A nanobody against the flagellar assembly factor FliW

The nanobody covers a patch of Paenibacillaceae FliW where a helix, a strand and nearby loops present hydrophobic side chains among acidic ones.

Target sequence: MWIETAVLGRIEIAPEQVYLFPKGLPGFEEELRFAILPVEDTGFCYLQSLANAELAFVLINPFSIVPEYEFRLSEEDQLELGIEDQVIVYSIVTLREPFKRSTLNLLAPIVLSPATGSGRQVVLHHNDYGARHPLAAAGEGA

Starting nanobody: EVQLVESGGGVVQPGGSLRLSCVASRIGLKMGIAAWYRQTPGNQRDWLATIIYNGEAYYADSVKGRFTVSRDNAKNTVYLQMNSLRPEDTALYYCRDSLGGYWGQGTLVTVSS

Computed backbone of the complex, before any changes:
Amino acid sequence: MWIETAVLGRIEIAPEQVYLFPKGLPGFEEELRFAILPVEDTGFCYLQSLANAELAFVLINPFSIVPEYEFRLSEEDQLELGIEDQVIVYSIVTLREPFKRSTLNLLAPIVLSPATGSGRQVVLHHNDYGARHPLAAAGEGA
Amino acid sequence: EVQLVESGGGVVQPGGSLRLSCVASRIGLKMGIAAWYRQTPGNQRDWLATIIYNGEAYYADSVKGRFTVSRDNAKNTVYLQMNSLRPEDTALYYCRDSLGGYWGQGTLVTVSS
Repeated sequence: MWIETAVLGRIEIAPEQVYLFPKGLPGFEEELRFAILPVEDTGFCYLQSLANAELAFVLINPFSIVPEYEFRLSEEDQLELGIEDQVIVYSIVTLREPFKRSTLNLLAPIVLSPATGSGRQVVLHHNDYGARHPLAAAGEGA
Repeated sequence: EVQLVESGGGVVQPGGSLRLSCVASRIGLKMGIAAWYRQTPGNQRDWLATIIYNGEAYYADSVKGRFTVSRDNAKNTVYLQMNSLRPEDTALYYCRDSLGGYWGQGTLVTVSS
């Protein structure tokens, strides 16, 4: 299928790259469908709105920055996502100038279920993770 | 309530190898992100390794290069292969389903001559 992106122009994606966010994202509740666009060999990807070419988020694998990262999903979240198989976890990155000021949101990860094609941003309540964890301080090798 | 069952613990000599297994006791539950911990008496549980959805694995510095975490999705089982074992690896080993927050009962590993 073809989608429009502000950064990459018109691109063809596989249907398996599309995830339904039934409640959108906080602050973007009307955005229900996003595509995952990997950036090869970087550990980053885009979460691209299908409806709004100008709306995309930068994601990173949080385990590459905080290898001991852990959290617990409520049973309600597990059921809503249909977690019966593998899940994918990303953190939204806020890029800053200079790059060393960039942060990732460990408090509210993006959780995807490839088996159901569903996604959700989950706000964690029972841990010490912050919404603006330093990207460079945890992973200096970038 | 979901429970995890660790197995494969035992007594082994320094330099030896051991493979631990972790399986969910409830039928139908899949472990999407799994982690291994260990604990000695009087101490907190120490994180050792995590395996995520695509098979990528992350390790604590204390075990990197010696331990390998893996998963067999067909058996819903997570493994911890422990090589080059040292006396300081003696502990009760736990697996955890990181997303659901479930713990196993632990399996004892003793490394002694």

Residues are numbered sequentially along each chain, without an antibody scheme. At the start, the target's helical Phe63 meets binder Ile33, Thr50, Ile52 and Tyr58. The nanobody framework touches target Pro67, Glu68 and Glu70, CDR3 runs along target Glu70 to Leu73, and CDR1 and CDR2 reach the stretch from Glu84 to Val89. All structures and effects described here come from computation, not from experiment. Each mutant is compared with the reference, meaning the best design so far.

1. The mutation p.Ser98Thr adds a methyl group to a CDR3 serine that only grazes target Glu70, Phe71 and Arg72. Predicted binding is essentially unchanged, and the reference stays. The threonine rests against Glu70, apparently to little benefit.

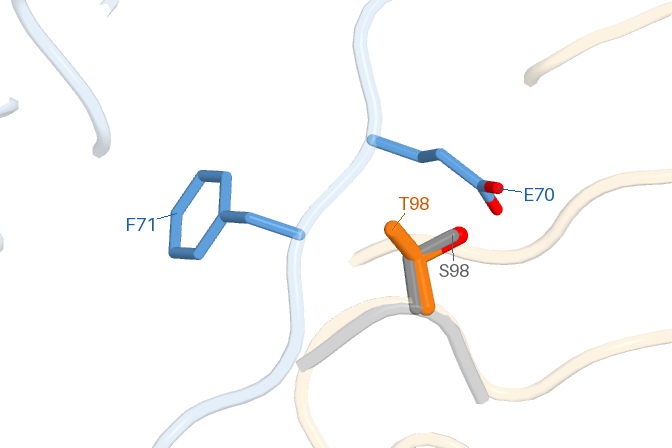
The p.Ser98Thr site, with the old side chain in gray, the new one in orange, and target Glu70 and Phe71 in blue. Each close-up shows one of several predicted models, with close polar atoms joined by dashes; only those that persist from model to model count as bonds in the text.

2. In p.Ser98Leu, the same lightly engaged serine gives way to a larger hydrophobic residue. This mutant is a poorer predicted binder and is set aside. It cannot be placed reliably on the target, so no contacts are available to explain the result.

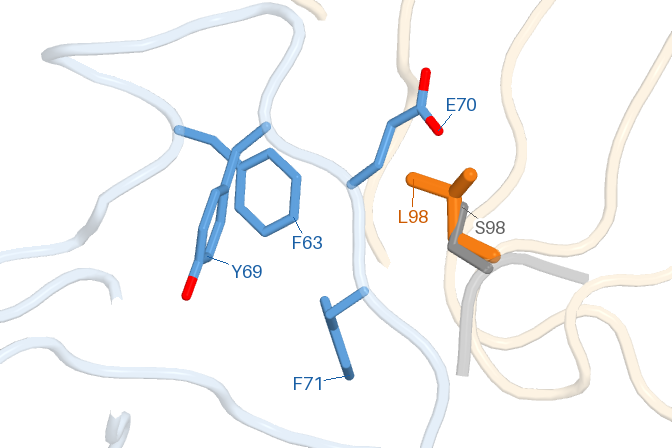
The p.Ser98Leu site with target Phe63, Tyr69, Glu70 and Phe71.

3. Binder Arg96, in CDR3, lies against target Glu70 and forms a salt bridge with it; p.Arg96Lys keeps the positive charge. The calculation favors this mutant, which becomes the reference. Lysine preserves the salt bridge, and binder Met31 gains a backbone hydrogen bond with target Val87, while binder Lys30 and Thr50 lose packing contacts. The smaller charged group may let the loops settle differently.

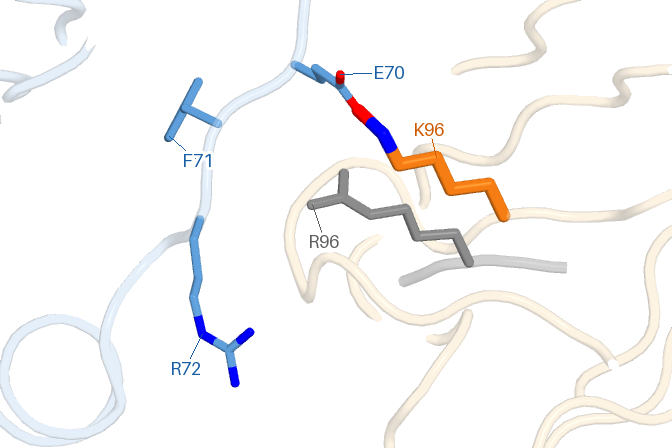
The p.Arg96Lys site with target Glu70, Phe71 and Arg72.

4. The mutation p.Tyr53Lys replaces a CDR2 ring that rests on target Gln86 and Ile88 with a flexible, charged chain. The mutant is expected to be a much weaker binder, and tyrosine stays. No dependable binding geometry emerges, but lysine plausibly lacks the broad surface needed to cover Ile88.

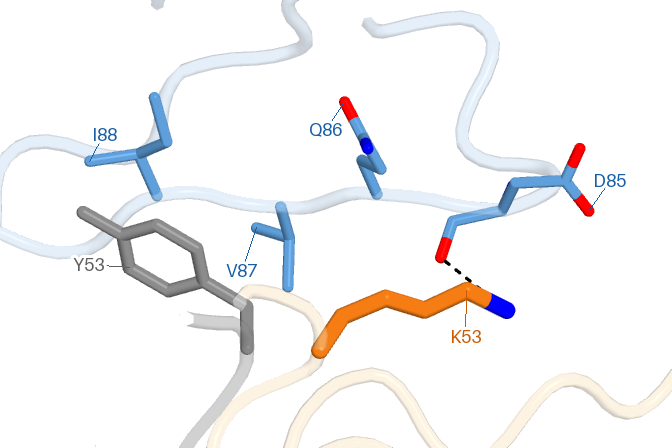
The p.Tyr53Lys site with target Asp85, Gln86, Val87 and Ile88.

5. Binder Leu99, in CDR3, touches target Phe71 and shares a backbone hydrogen bond with Leu73; p.Leu99Ile moves its branch point nearer the backbone. The calculation disfavors the mutant, so leucine remains. Isoleucine keeps these contacts and adds packing against target Leu73 and Val87, but the bond from binder Met31 to Val87 disappears. Local gains may come at the expense of CDR1.

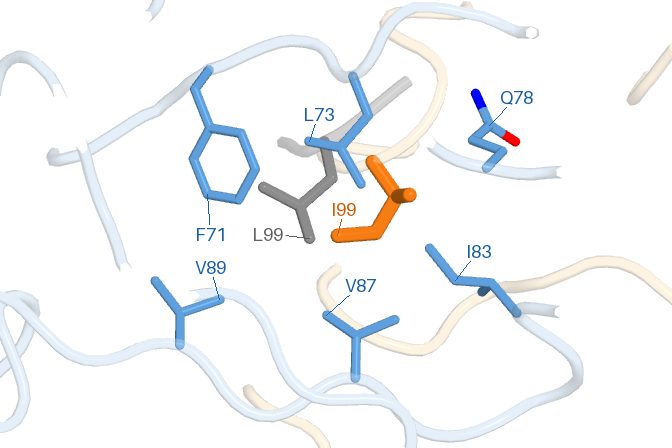
The p.Leu99Ile site with target Phe71, Leu73, Val87 and Val89.

6. In the reference, binder Ser98 now forms a backbone hydrogen bond with target Phe71, and p.Ser98Ile puts a bulky, beta-branched residue there. The result is a poorer predicted binder, which is not kept. Isoleucine touches target Glu70, the nanobody shifts, and the backbone bonds to target Phe71 and Val87 are lost. New contacts elsewhere seem not to compensate.

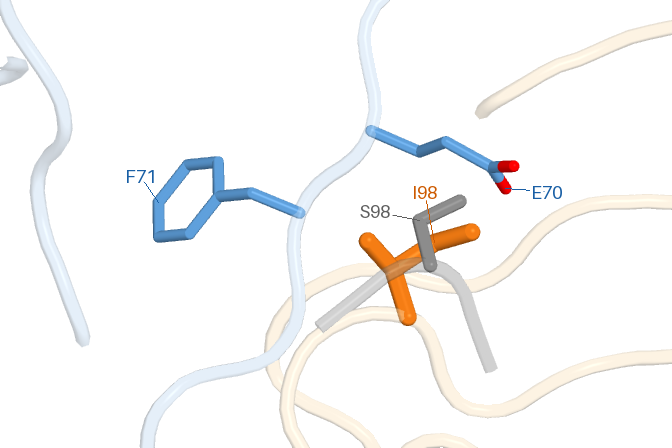
The p.Ser98Ile site with target Glu70 and Phe71.

7. The mutation p.Tyr102Glu replaces a CDR3 tyrosine that just brushes target Arg72. This mutant is expected to be a stronger binder and becomes the reference. Glutamate also makes only marginal contact with Arg72, while binder Met31 gains packing against target Val87. Attraction between the opposite charges is a reasonable guess, though the contacts here do not establish it.

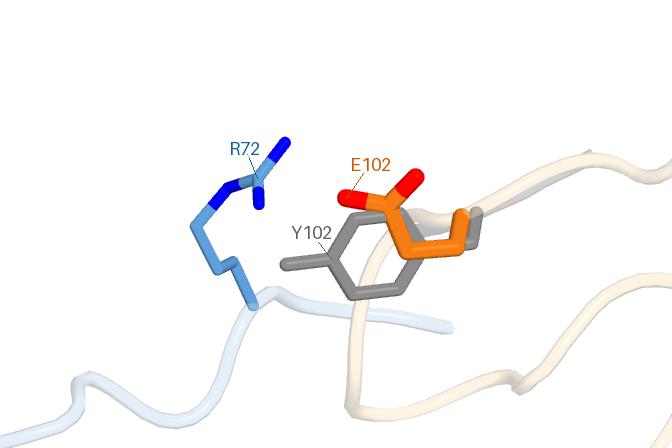
The p.Tyr102Glu site with target Arg72.

8. With Lys96 and Glu102 in the binder, p.Ser98Leu replaces the serine whose backbone pairs with target Phe71. The mutant is a better predicted binder and is carried forward. Leucine keeps that bond and lies against target Phe63 and Glu70. Binder Tyr37 gains a hydrogen bond to target Glu68, while binder Lys96 loses packing against Glu70. Covering Phe63 probably helps, but the same mutation was disfavored in mutant 2, so its benefit appears to depend on one or both intervening changes.

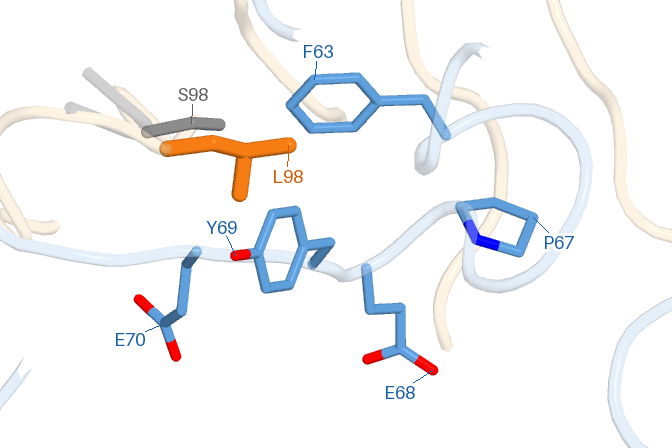
The p.Ser98Leu site with target Phe63, Pro67, Glu68, Tyr69 and Glu70.

9. The mutation p.Leu99Ile is made in this new reference, where leucine still touches target Phe71 and bonds to the Leu73 backbone. The calculation has no real preference, and the reference stands. Isoleucine keeps only the Phe71 contact, and binder Met31 loses its hold on target Ile83 and Val87. The contacts do not explain why these losses cost so little.

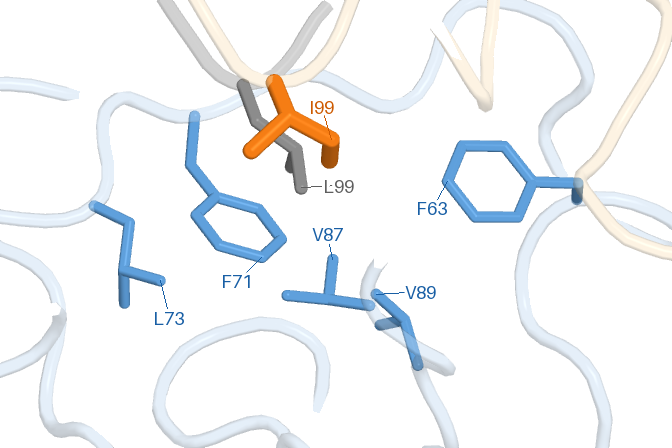
The p.Leu99Ile site with target Phe63, Phe71, Leu73, Val87 and Val89.

10. Binder Gly101, in CDR3, has no persistent contact with the target, and p.Gly101Ser gives it a small polar side chain. The mutant is expected to bind about as well, so glycine stays. Serine forms a hydrogen bond to target Glu70, which may only repay the cost of displacing water.

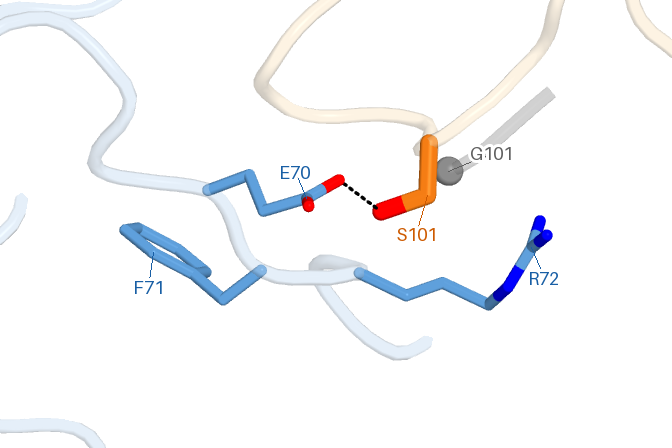
The p.Gly101Ser site with target Glu70, Phe71 and Arg72.

11. In CDR1, p.Met31Leu replaces a methionine that lies against target Ile83 and Val87 and pairs with the Val87 backbone. Predicted binding is much the same, and the mutation is not adopted. The new leucine merely skims target Gln86, but binder Leu29 now reaches Ile83 and binder Leu99 reaches Val89. These contacts may make up for those lost.

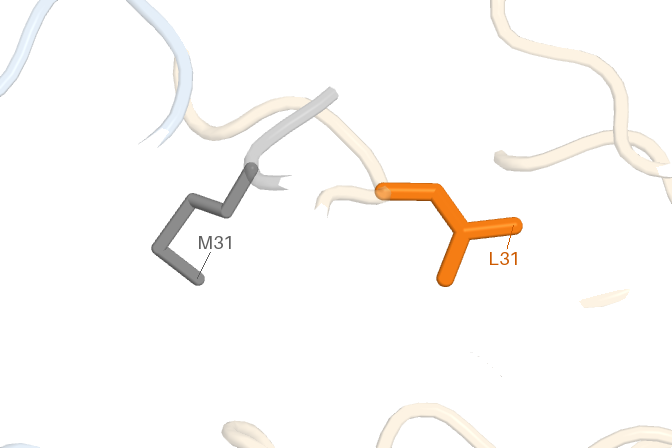
The p.Met31Leu site, with the old binder laid onto the new pose and no target residue close enough to draw.

12. The mutation p.Leu99Tyr puts a large ring where binder leucine meets target Phe71 and the Leu73 backbone. It is strongly disfavored by the calculation and is dropped. Tyrosine touches target Leu73 and Ile83 and hydrogen bonds to the Asp85 backbone, but leucine's Phe71 contact and backbone bond vanish, as do binder Met31's contacts with Ile83 and Val87. The ring probably takes up space that CDR1 was using.

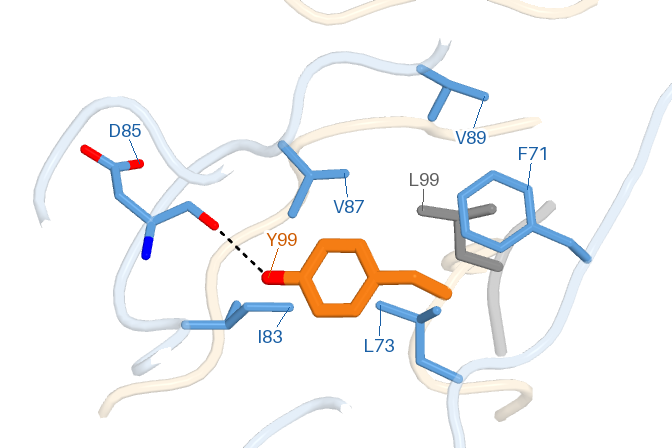
The p.Leu99Tyr site with target Phe71, Leu73, Ile83, Asp85 and Val87.

13. Binder Leu98 covers target Phe63 and Glu70 and bonds to the Phe71 backbone; p.Leu98Asp makes it short and acidic. This mutant is a far poorer predicted binder, and leucine is retained. Its placement is uncertain, but aspartate would be expected to leave Phe63 less covered and to repel Glu70.

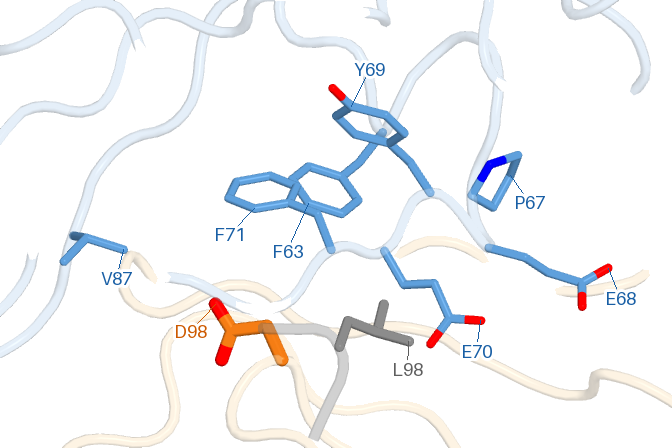
The p.Leu98Asp mutant laid onto the earlier design's pose, with target Phe63, Glu68, Glu70 and Phe71.

14. The mutation p.Gly32Ser adds a side chain to a CDR1 position that scarcely reaches target Gln86. The calculation favors the mutant, making it the reference. Serine fits against Gln86 and Val87 and hydrogen bonds to the Val87 backbone. Binder Met31 trades its Ile83 and Val87 contacts for a bond from its backbone to Gln86, and binder Leu98 gains contact with target Glu68. Serine seems to offer a better way of anchoring CDR1 to this loop.

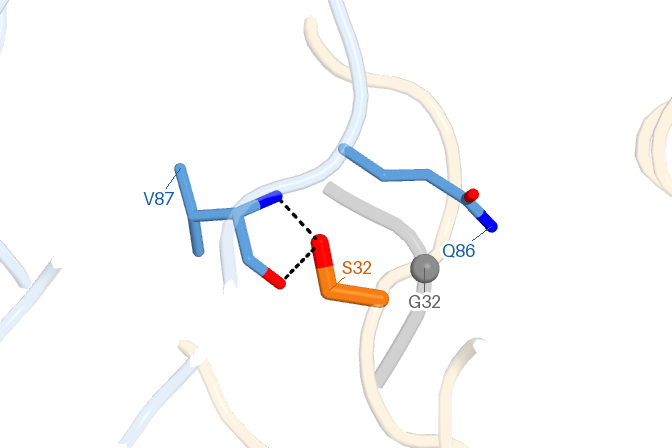
The p.Gly32Ser site with target Gln86 and Val87.

15. In p.Leu98Ile, an isomer replaces the leucine that touches target Phe63, Glu68 and Glu70 and pairs with the Phe71 backbone. The mutant is expected to be a weaker binder and is not kept. Of those contacts only Glu70 remains, and binder Tyr37 loses its bond to Glu68, although binder Leu99 regains its backbone bond with target Leu73. As in mutant 6, branching beside the backbone may hinder pairing with Phe71.

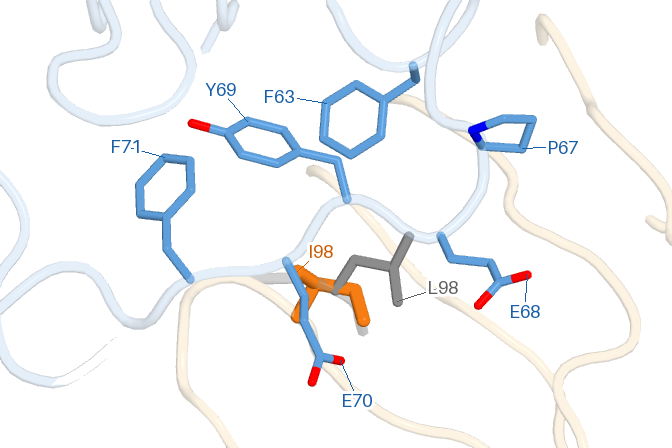
The p.Leu98Ile site with target Phe63, Glu68, Glu70 and Phe71.

The best design overall is mutant 14, which carries p.Gly32Ser, p.Arg96Lys, p.Ser98Leu and p.Tyr102Glu. It is a far better predicted binder than the starting nanobody, and its interface is modelled with confidence.

Final nanobody: EVQLVESGGGVVQPGGSLRLSCVASRIGLKMSIAAWYRQTPGNQRDWLATIIYNGEAYYADSVKGRFTVSRDNAKNTVYLQMNSLRPEDTALYYCKDLLGGEWGQGTLVTVSS

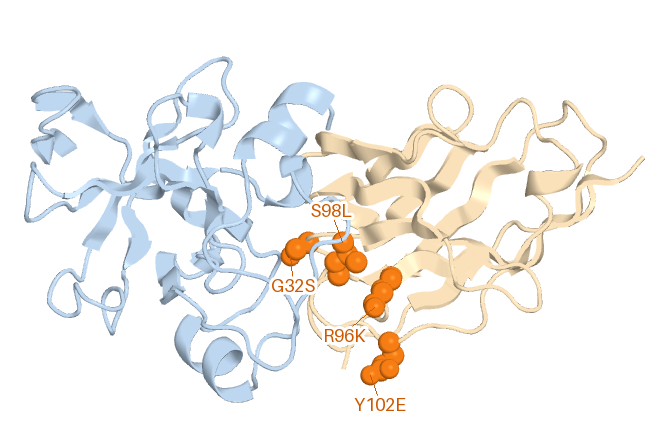
The whole final complex, with the target in pale blue, the binder in pale orange, and side chains that differ from the start as orange spheres.

Against this face of FliW, the predictions favor a CDR3 with hydrophobic residues flanked by complementary charges. Binder Lys96 and Glu102 form salt bridges with target Glu70 and Arg72 in the final model. In that setting, position 98 prefers leucine, which covers target Phe63 while pairing with the Phe71 backbone, and leucine at 99 fits against target Phe71 and Val89.

Outside CDR3, the predictions favor a small hydrogen-bonding serine at binder position 32, facing target Gln86 and Val87, and tyrosine over lysine at 53, facing Ile88. Binder Ile33, Ile52 and Tyr58 surround target Phe63, and binder Tyr37, Trp47 and Thr50 cover Pro67 and Glu68, although none of these was varied. Binder positions 31 and 101 each tolerate the modest change tried.

The calculations argue most strongly against aspartate at 98, tyrosine at 99 and lysine at 53. Isoleucine is disfavored at 98 and brings no predicted gain at 99. An added contact need not improve predicted binding, and a mutation disfavored in one background can be favored in another.